# Mutating a minibinder against Spirulina gamma-glutamylcyclotransferase

The surface covered by the binder on Spirulina gamma-glutamylcyclotransferase consisted of two short helical stretches with neighbouring strands and loops, a mixture of exposed hydrophobic and polar side chains. The 65-residue minibinder laid two helices across it.

Target sequence, possibly one domain of the protein: MVDLFVYGTLKPGEMNYAAYCGDRPHSFEPAWVWGQLFHLPRQGYPALTPGQEKVEGILFHFDDPEVLAAIDPLETYEEGRSPLLNEYERQRQEIFSPAGTTLGEAWIYIMALSRVMAHGGIWIPSGRWSGIDHPPKGLTGAGLA

Starting binder: HLTKAERRHRLQKRVERELAKVDDLLSAIFLEARGAGDPDLTRRAQQALADLFVIEQKVIALFQQ

Computed backbone of the complex, before any changes:
């Protein structure tokens, strides 16, 4: 059982859902986390940083324990590698229902604010990212939490 | 009994840890400045974070030589 919170291209209806999530046994529900949400305009995908704003997303419940091994390369994350070489870091964090009740902890991919700023990140005050509102600049995006 | 290579590796790890702390502090400064409506400090913190990222990438390259 692997619980994963996503806020970008892995959400149902977004570009990478089918390839990485859709063909695996899973359930999902709406959720949110504390953080900050940015759009990376040149990359065409979002990044979540530490913070105290509500960031909306989807909590996945996967049966397959190997799901993170498939998603980690998409996020340019490797366990044990220097965080400076990883585009995103994977960590556990408390997840909340829309009503504000805890849903326990789940995995989440976060980005350091320094990297966000170096890539010209654009703050999303609403805490909601959608590929419709942020169409990709290229054919595919890398690092797609 | 540390070799030259071992001392260099320890330095690299210490530098990486301290840079992560600087990243956290600058991030906290950015958040507070934006919430307080201080556009000058917000901009300066934003620039410092971007510059820190460049330094961090160069540090990786420096210690791989």
């Amino acid at each position: 059982m692997v619980d994963l919170f996503v806020y970008g291209t892995l959400k149902p209806g977004e570009m990478n859902y089918a390839a990485y999530c859709g063909d695996r046994p899973h359930s999902f529900e709406p959720a949110w986390v504390w953080g900050q949400l940015f759009h990376l305009p040149r990359q065409g995908y979002p990044a979540l940083t530490p913070g105290q704003e509500k960031v909306e997303g989807i909590l996945f419940h996967f049966d397959d324990p190997e799901v993170l091994a498939a998603i980690d390369p998409l996020e340019t994350y490797e366990e044990g590698r220097s965080p400076l070489l990883n585009e995103y870091e994977r960590q556990r964090q408390e997840i909340f229902s829309p009503a504000g009740t805890t849903l326990g902890e789940a995995w989440i991919y976060i980005m350091a604010l320094s990297r966000v700023m170096a890539h010209g990140g654009i703050w999303i005050p609403s805490g909601r990212w959608s590929g419709i509102d942020h169409p990709p600049k290229g054919l595919t995006g890398a690092g797609l939490a | 009994h540390l070799t030259k290579a071992e001392r260099r590796h320890r330095l690299q790890k210490r530098v990486e840890r301290e840079l992560a702390k600087v990243d956290d502090l600058l991030s906290a400064i950015f958040l507070e400045a934006r919430g307080a409506g201080d556009p000058d400090l917000t901009r300066r913190a934003q620039q410092a974070l971007a510059d820190l990222f460049v330094i961090e990438q160069k540090v990786i390259a420096l210690f791989q030589q």

On the binder's first helix, Asp23 hydrogen-bonded to target Ser114, Phe30 covered target Leu113 and Met117, and Arg34 reached the strands. The second helix ran from target Met117 to Leu84 and Leu85.

All structures and binding outcomes here were computed, and none was measured. Each candidate was made from the baseline, the best design so far, and compared with it.

1. F53N lowered predicted affinity. On the binder's second helix, Phe53 had rested against target Ser114, Arg115, Ala118 and His119. Asparagine kept all but His119, while binder Ala50 lost touch with target Ala118. The smaller, polar side chain may have covered this patch less well.

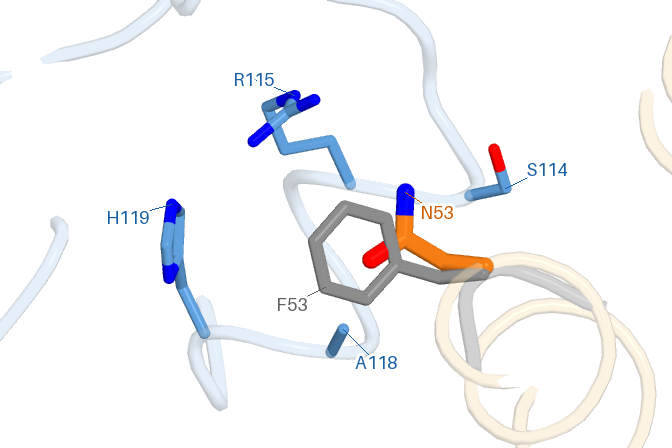
F53N beside target Ser114, Arg115, Ala118 and His119, with the old side chain gray, the new one orange and target residues blue. Throughout, dashed lines are the polar contacts of just the one model drawn; only those that persist from model to model count as bonds in the text.

2. E16K, D23Y and F53D together were predicted to bind far more weakly. In the baseline, Glu16 touched target Leu84, Asp23 bonded to target Ser114, and Phe53 lay over target Ser114 to His119. The candidate could not be placed reliably, leaving its contacts and each mutation's share unknown.

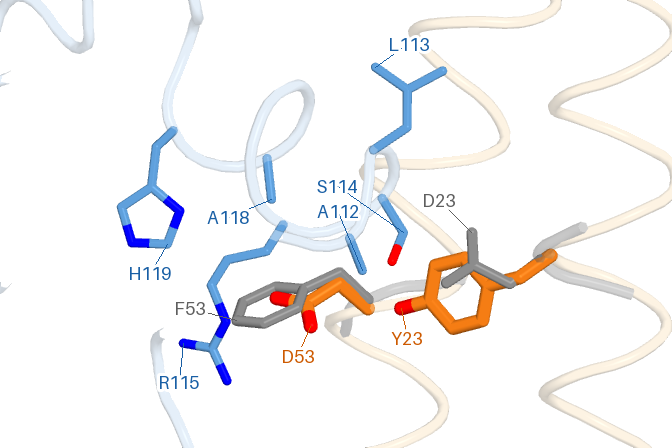
F53D and D23Y near target Leu113, Ser114 and Arg115, overlaid on the baseline pose.

3. The combination of F30Y, F53V and E56Q underperformed in silico. Binder Tyr30 added target Phe38, but the short Val53 reached only target Ser114, and Gln56 let go of target Leu84. Binder Gln57 also lost its hydrogen bond to the Leu84 backbone, and binder Leu31 left target Gln36. These losses plausibly outweighed the gain.

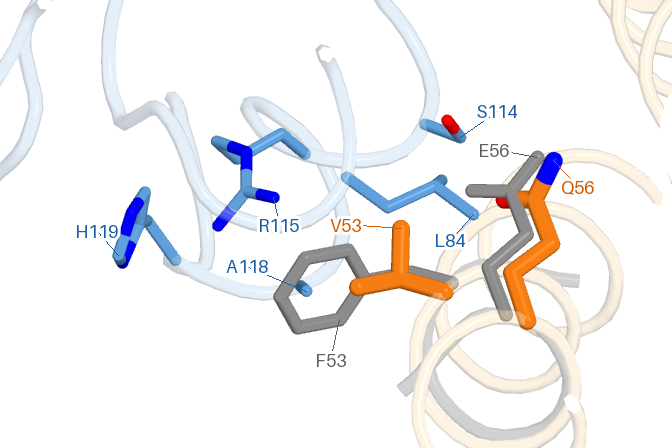
F53V and E56Q with target Leu84, Ser114, Arg115 and Ala118.

4. With F30M, predicted affinity fell sharply. Methionine still touched target Leu113 and Met117, and only binder Phe53's contact with target His119 disappeared, so the contacts explained little. A flexible chain may have fitted this hydrophobic patch less snugly than a rigid aromatic ring.

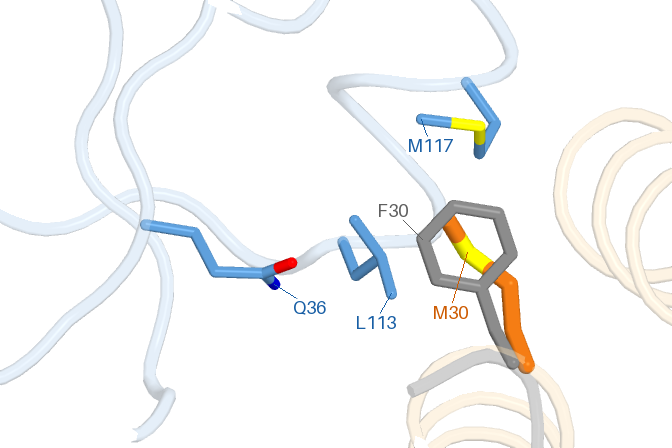
F30M with target Gln36, Leu113 and Met117.

5. D23E raised predicted affinity and entered the baseline. Aspartate had hydrogen-bonded to target Ser114. Glutamate kept that bond, packed against the serine and also bonded to the backbone of target Leu113 and Ser114, although binder Ser27 loosened from Leu113. The extra methylene probably let the same charged group reach backbone partners.

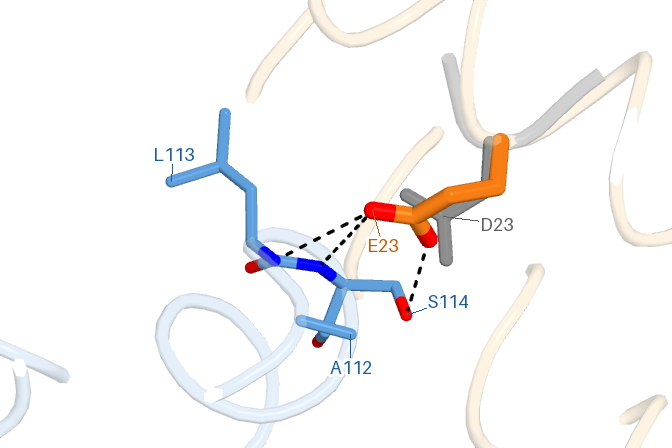
D23E with target Ala112, Leu113 and Ser114.

6. F30M, now alongside binder Glu23, was expected to give a much weaker binder. No trustworthy pose emerged to show what replaced the ring's packing against target Leu113 and Met117, but the result again suggested that hydrophobicity alone was insufficient there.

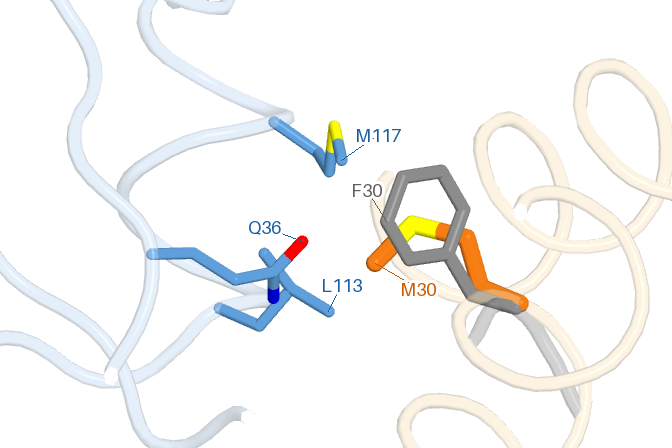
F30M near target Gln36, Leu113 and Met117, superimposed on the baseline pose.

7. S27A left predicted affinity essentially unchanged and was not kept. At this first-helix position, serine and alanine both merely grazed target Leu113, so the hydroxyl probably contributed little.

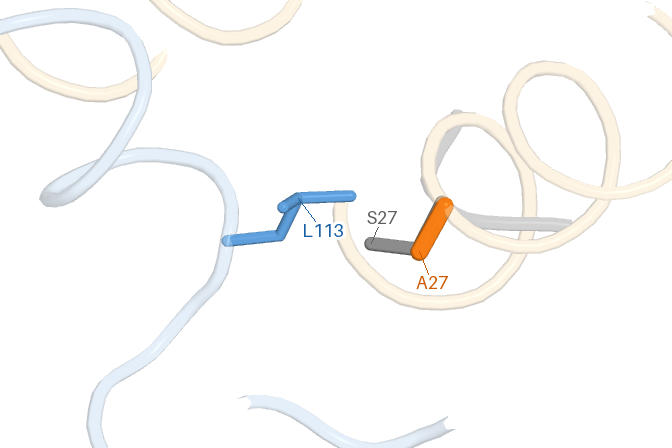
S27A beside target Leu113.

8. F30A, R34Y and I60W lowered predicted affinity greatly. They removed the ring over target Leu113 and Met117 and enlarged the side chain facing target Leu84 and Leu85. They also replaced an arginine that had hydrogen-bonded to target Gln36, formed a salt bridge with target Glu53 and leaned on target Trp123. The new pose was uncertain, and no single mutation could be blamed.

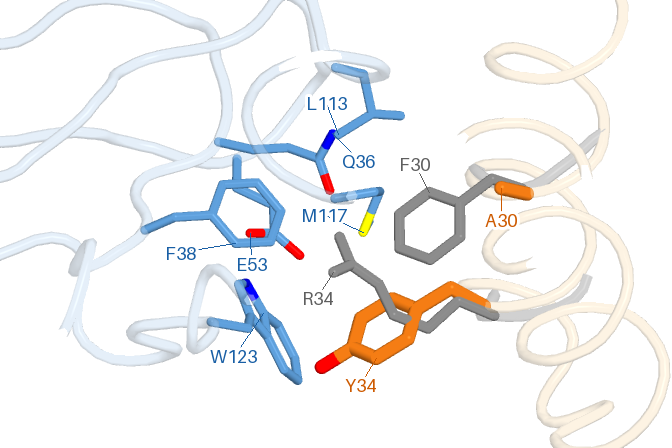
R34Y and F30A near target Gln36, Glu53, Met117 and Trp123, laid onto the baseline pose.

9. Q57W was predicted to bind much more weakly. On the second helix, glutamine's hydrogen bond to the target Leu84 backbone gave way to tryptophan packing against Leu84 and Leu85. Binder Phe30 gained target Phe38, but binder Ile60 lost target Leu85 and binder Phe53 lost target His119. Added bulk apparently could not replace a well-placed polar bond.

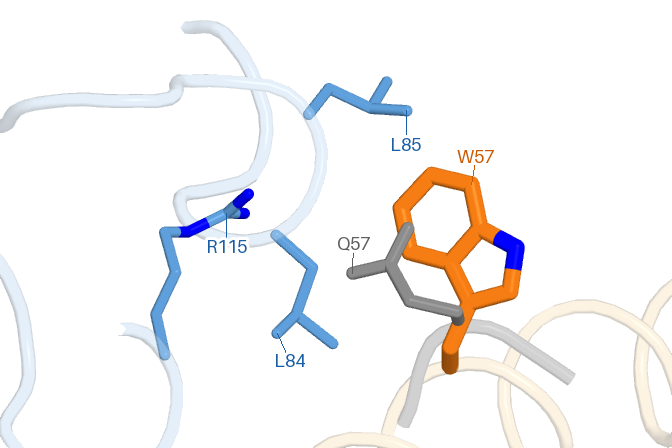
Q57W with target Leu84, Leu85 and Arg115.

10. F30Y, F53D and E56Q roughly matched the baseline in silico and were not adopted. Binder Tyr30 added target Phe38, Gln56 stayed against target Leu84, and Leu31 left target Gln36. Binder Asp53 lost target His119 but formed a salt bridge with target Arg115, which may have compensated for the missing ring.

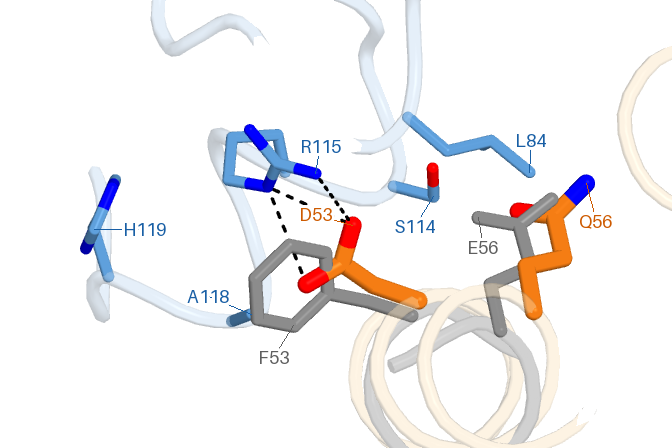
F53D and E56Q with target Leu84, Ser114, Arg115 and Ala118.

11. L19F was predicted to bind more tightly and was carried forward. This first-helix leucine had made no consistent target contact, whereas phenylalanine reached target Leu84, and binder Glu16 gained a hydrogen bond to target Ser82. The longer aromatic side chain likely helped bury Leu84, which the second helix already touched.

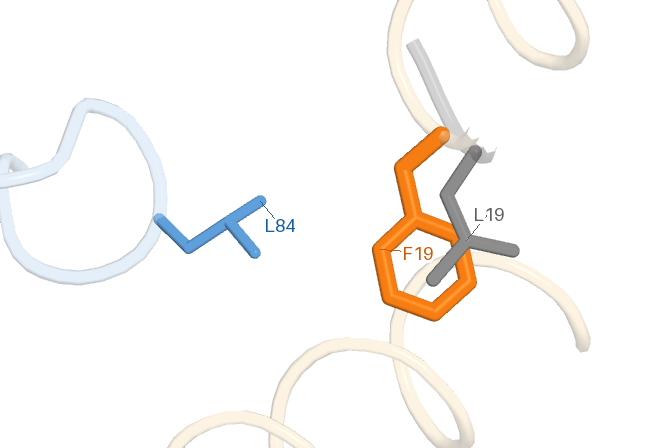
L19F beside target Leu84.

12. After F53H, predicted affinity was about level, and the baseline stayed. Histidine retained target Ser114, Arg115 and Ala118 while losing His119. A smaller, more polar ring seemed adequate, and the His119 contact dispensable.

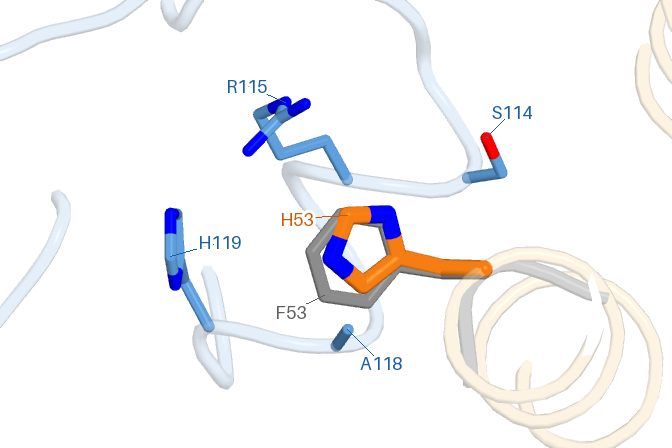
F53H with target Ser114, Arg115, Ala118 and His119.

13. F30Y alone made no appreciable difference to predicted affinity and was set aside. Tyrosine preserved the aromatic packing against target Leu113 and Met117 and extended to target Phe38, while binder Phe53 lost target His119. The site appeared to accommodate the hydroxyl without rewarding it.

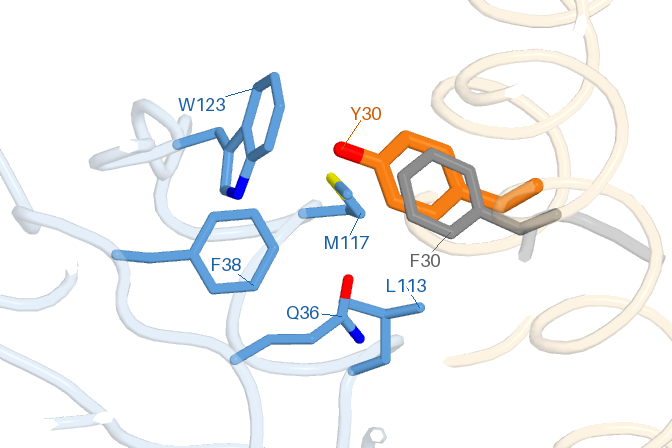
F30Y with target Phe38, Leu113 and Met117.

14. E16G, F30R and E56P underperformed by a wide margin in silico, with no dependable pose. Glycine removed the side chain at the position bonded to target Ser82, arginine put charge where a ring had covered target Leu113 and Met117, and proline replaced a neighbour of target Leu84. Glycine and proline may also have destabilized the helices.

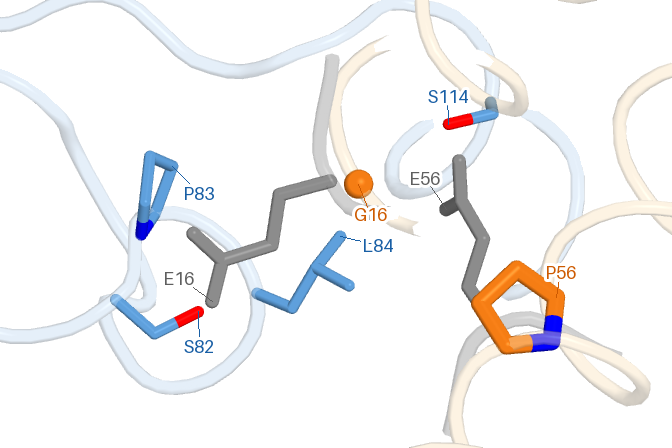
E16G and E56P near target Ser82, Pro83 and Leu84, overlaid on the baseline pose.

15. A5E, F30Y and F53H were expected to bind about as well as the baseline, which remained. Binder position 5 had no stable target contact before or after. Tyr30 added target Phe38, His53 retained target Ser114, Arg115 and Ala118, and binder Leu52 picked up Ser114. Keeping rings at both interface positions probably preserved the fit.

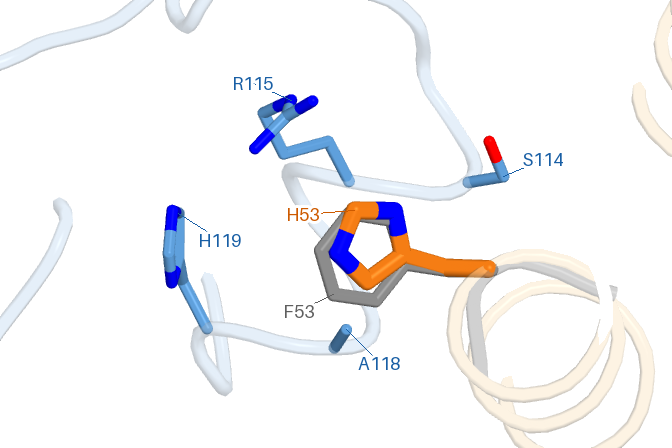
F53H with target Ser114, Arg115, Ala118 and His119.

16. F30Y, L31M and I55F outperformed the baseline in silico, and all three were kept. Binder Tyr30 added target Phe38, Met31 touched target Gln36 as leucine had, and position 55 still lacked a lasting target contact. Binder Phe53 lost target His119. Since F30Y alone had been neutral, the gain presumably involved one or both other mutations, but the contacts did not reveal how.

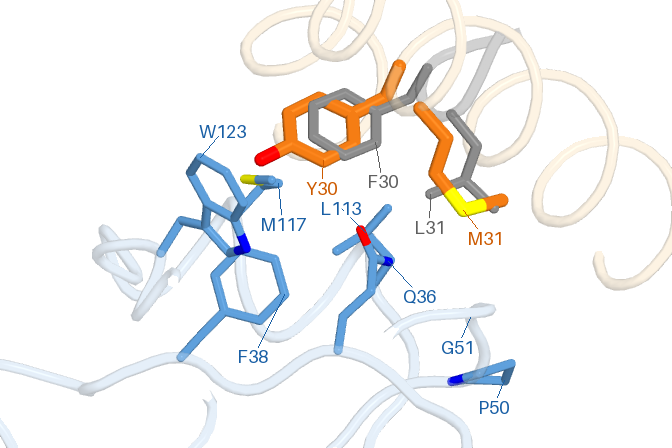
F30Y and L31M with target Gln36, Phe38, Leu113 and Met117.

17. With S27G, F53M and E56D, predicted affinity was lower. Binder Gly27 still skimmed target Leu113, Met53 kept the ring's partners, and Asp56 stayed against target Leu84. However, binder Glu16 and Gln57 lost their hydrogen bonds to target Ser82 and Leu84, and binder Tyr30 left target Leu113. Glycine and aspartate favor helices less than the residues they replaced, which might have loosened the fit.

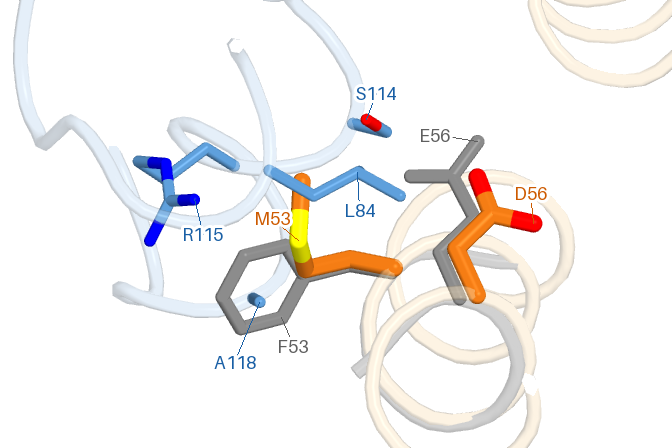
F53M and E56D with target Leu84, Ser114, Arg115 and Ala118.

18. F53H on the updated baseline left predicted affinity about the same, so phenylalanine stayed. Both rings lay against target Ser114, Arg115 and Ala118, again suggesting that this partly polar patch accepted either.

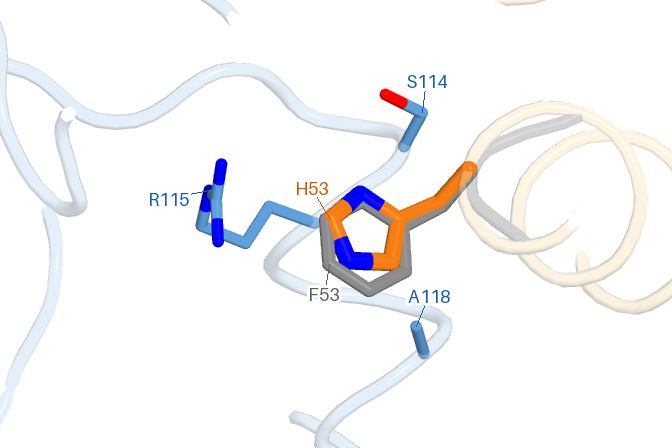
F53H with target Ser114, Arg115 and Ala118.

The best design was candidate 16, carrying L19F, D23E, F30Y, L31M and I55F. It was predicted to bind far more tightly than the starting binder, and its interface was modelled with confidence.

Final binder: HLTKAERRHRLQKRVEREFAKVEDLLSAIYMEARGAGDPDLTRRAQQALADLFVFEQKVIALFQQ

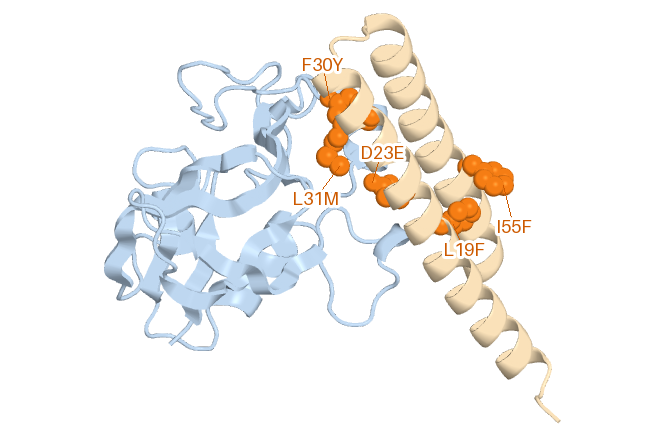
The final complex, with the target pale blue, the binder pale orange and side chains differing from the start as orange spheres.

On the binder's first helix, the predictions favored phenylalanine at 19 against target Leu84, glutamate at 23 reaching the target Leu113 and Ser114 backbone, and phenylalanine or tyrosine at 30 over target Leu113 and Met117. Binder Met31 and Phe55 were favored only as a set with Tyr30. On the second helix, they favored glutamine at 57 for its backbone hydrogen bond and phenylalanine or histidine at 53. Binder Arg34, paired with target Glu53, and the hydrophobic binder residues Leu49, Ala50 and Ile60 also formed the modelled interface, though none was tested alone. The predictions argued against methionine at 30, asparagine at 53, tryptophan at 57, and combinations that put glycine or proline into the helices.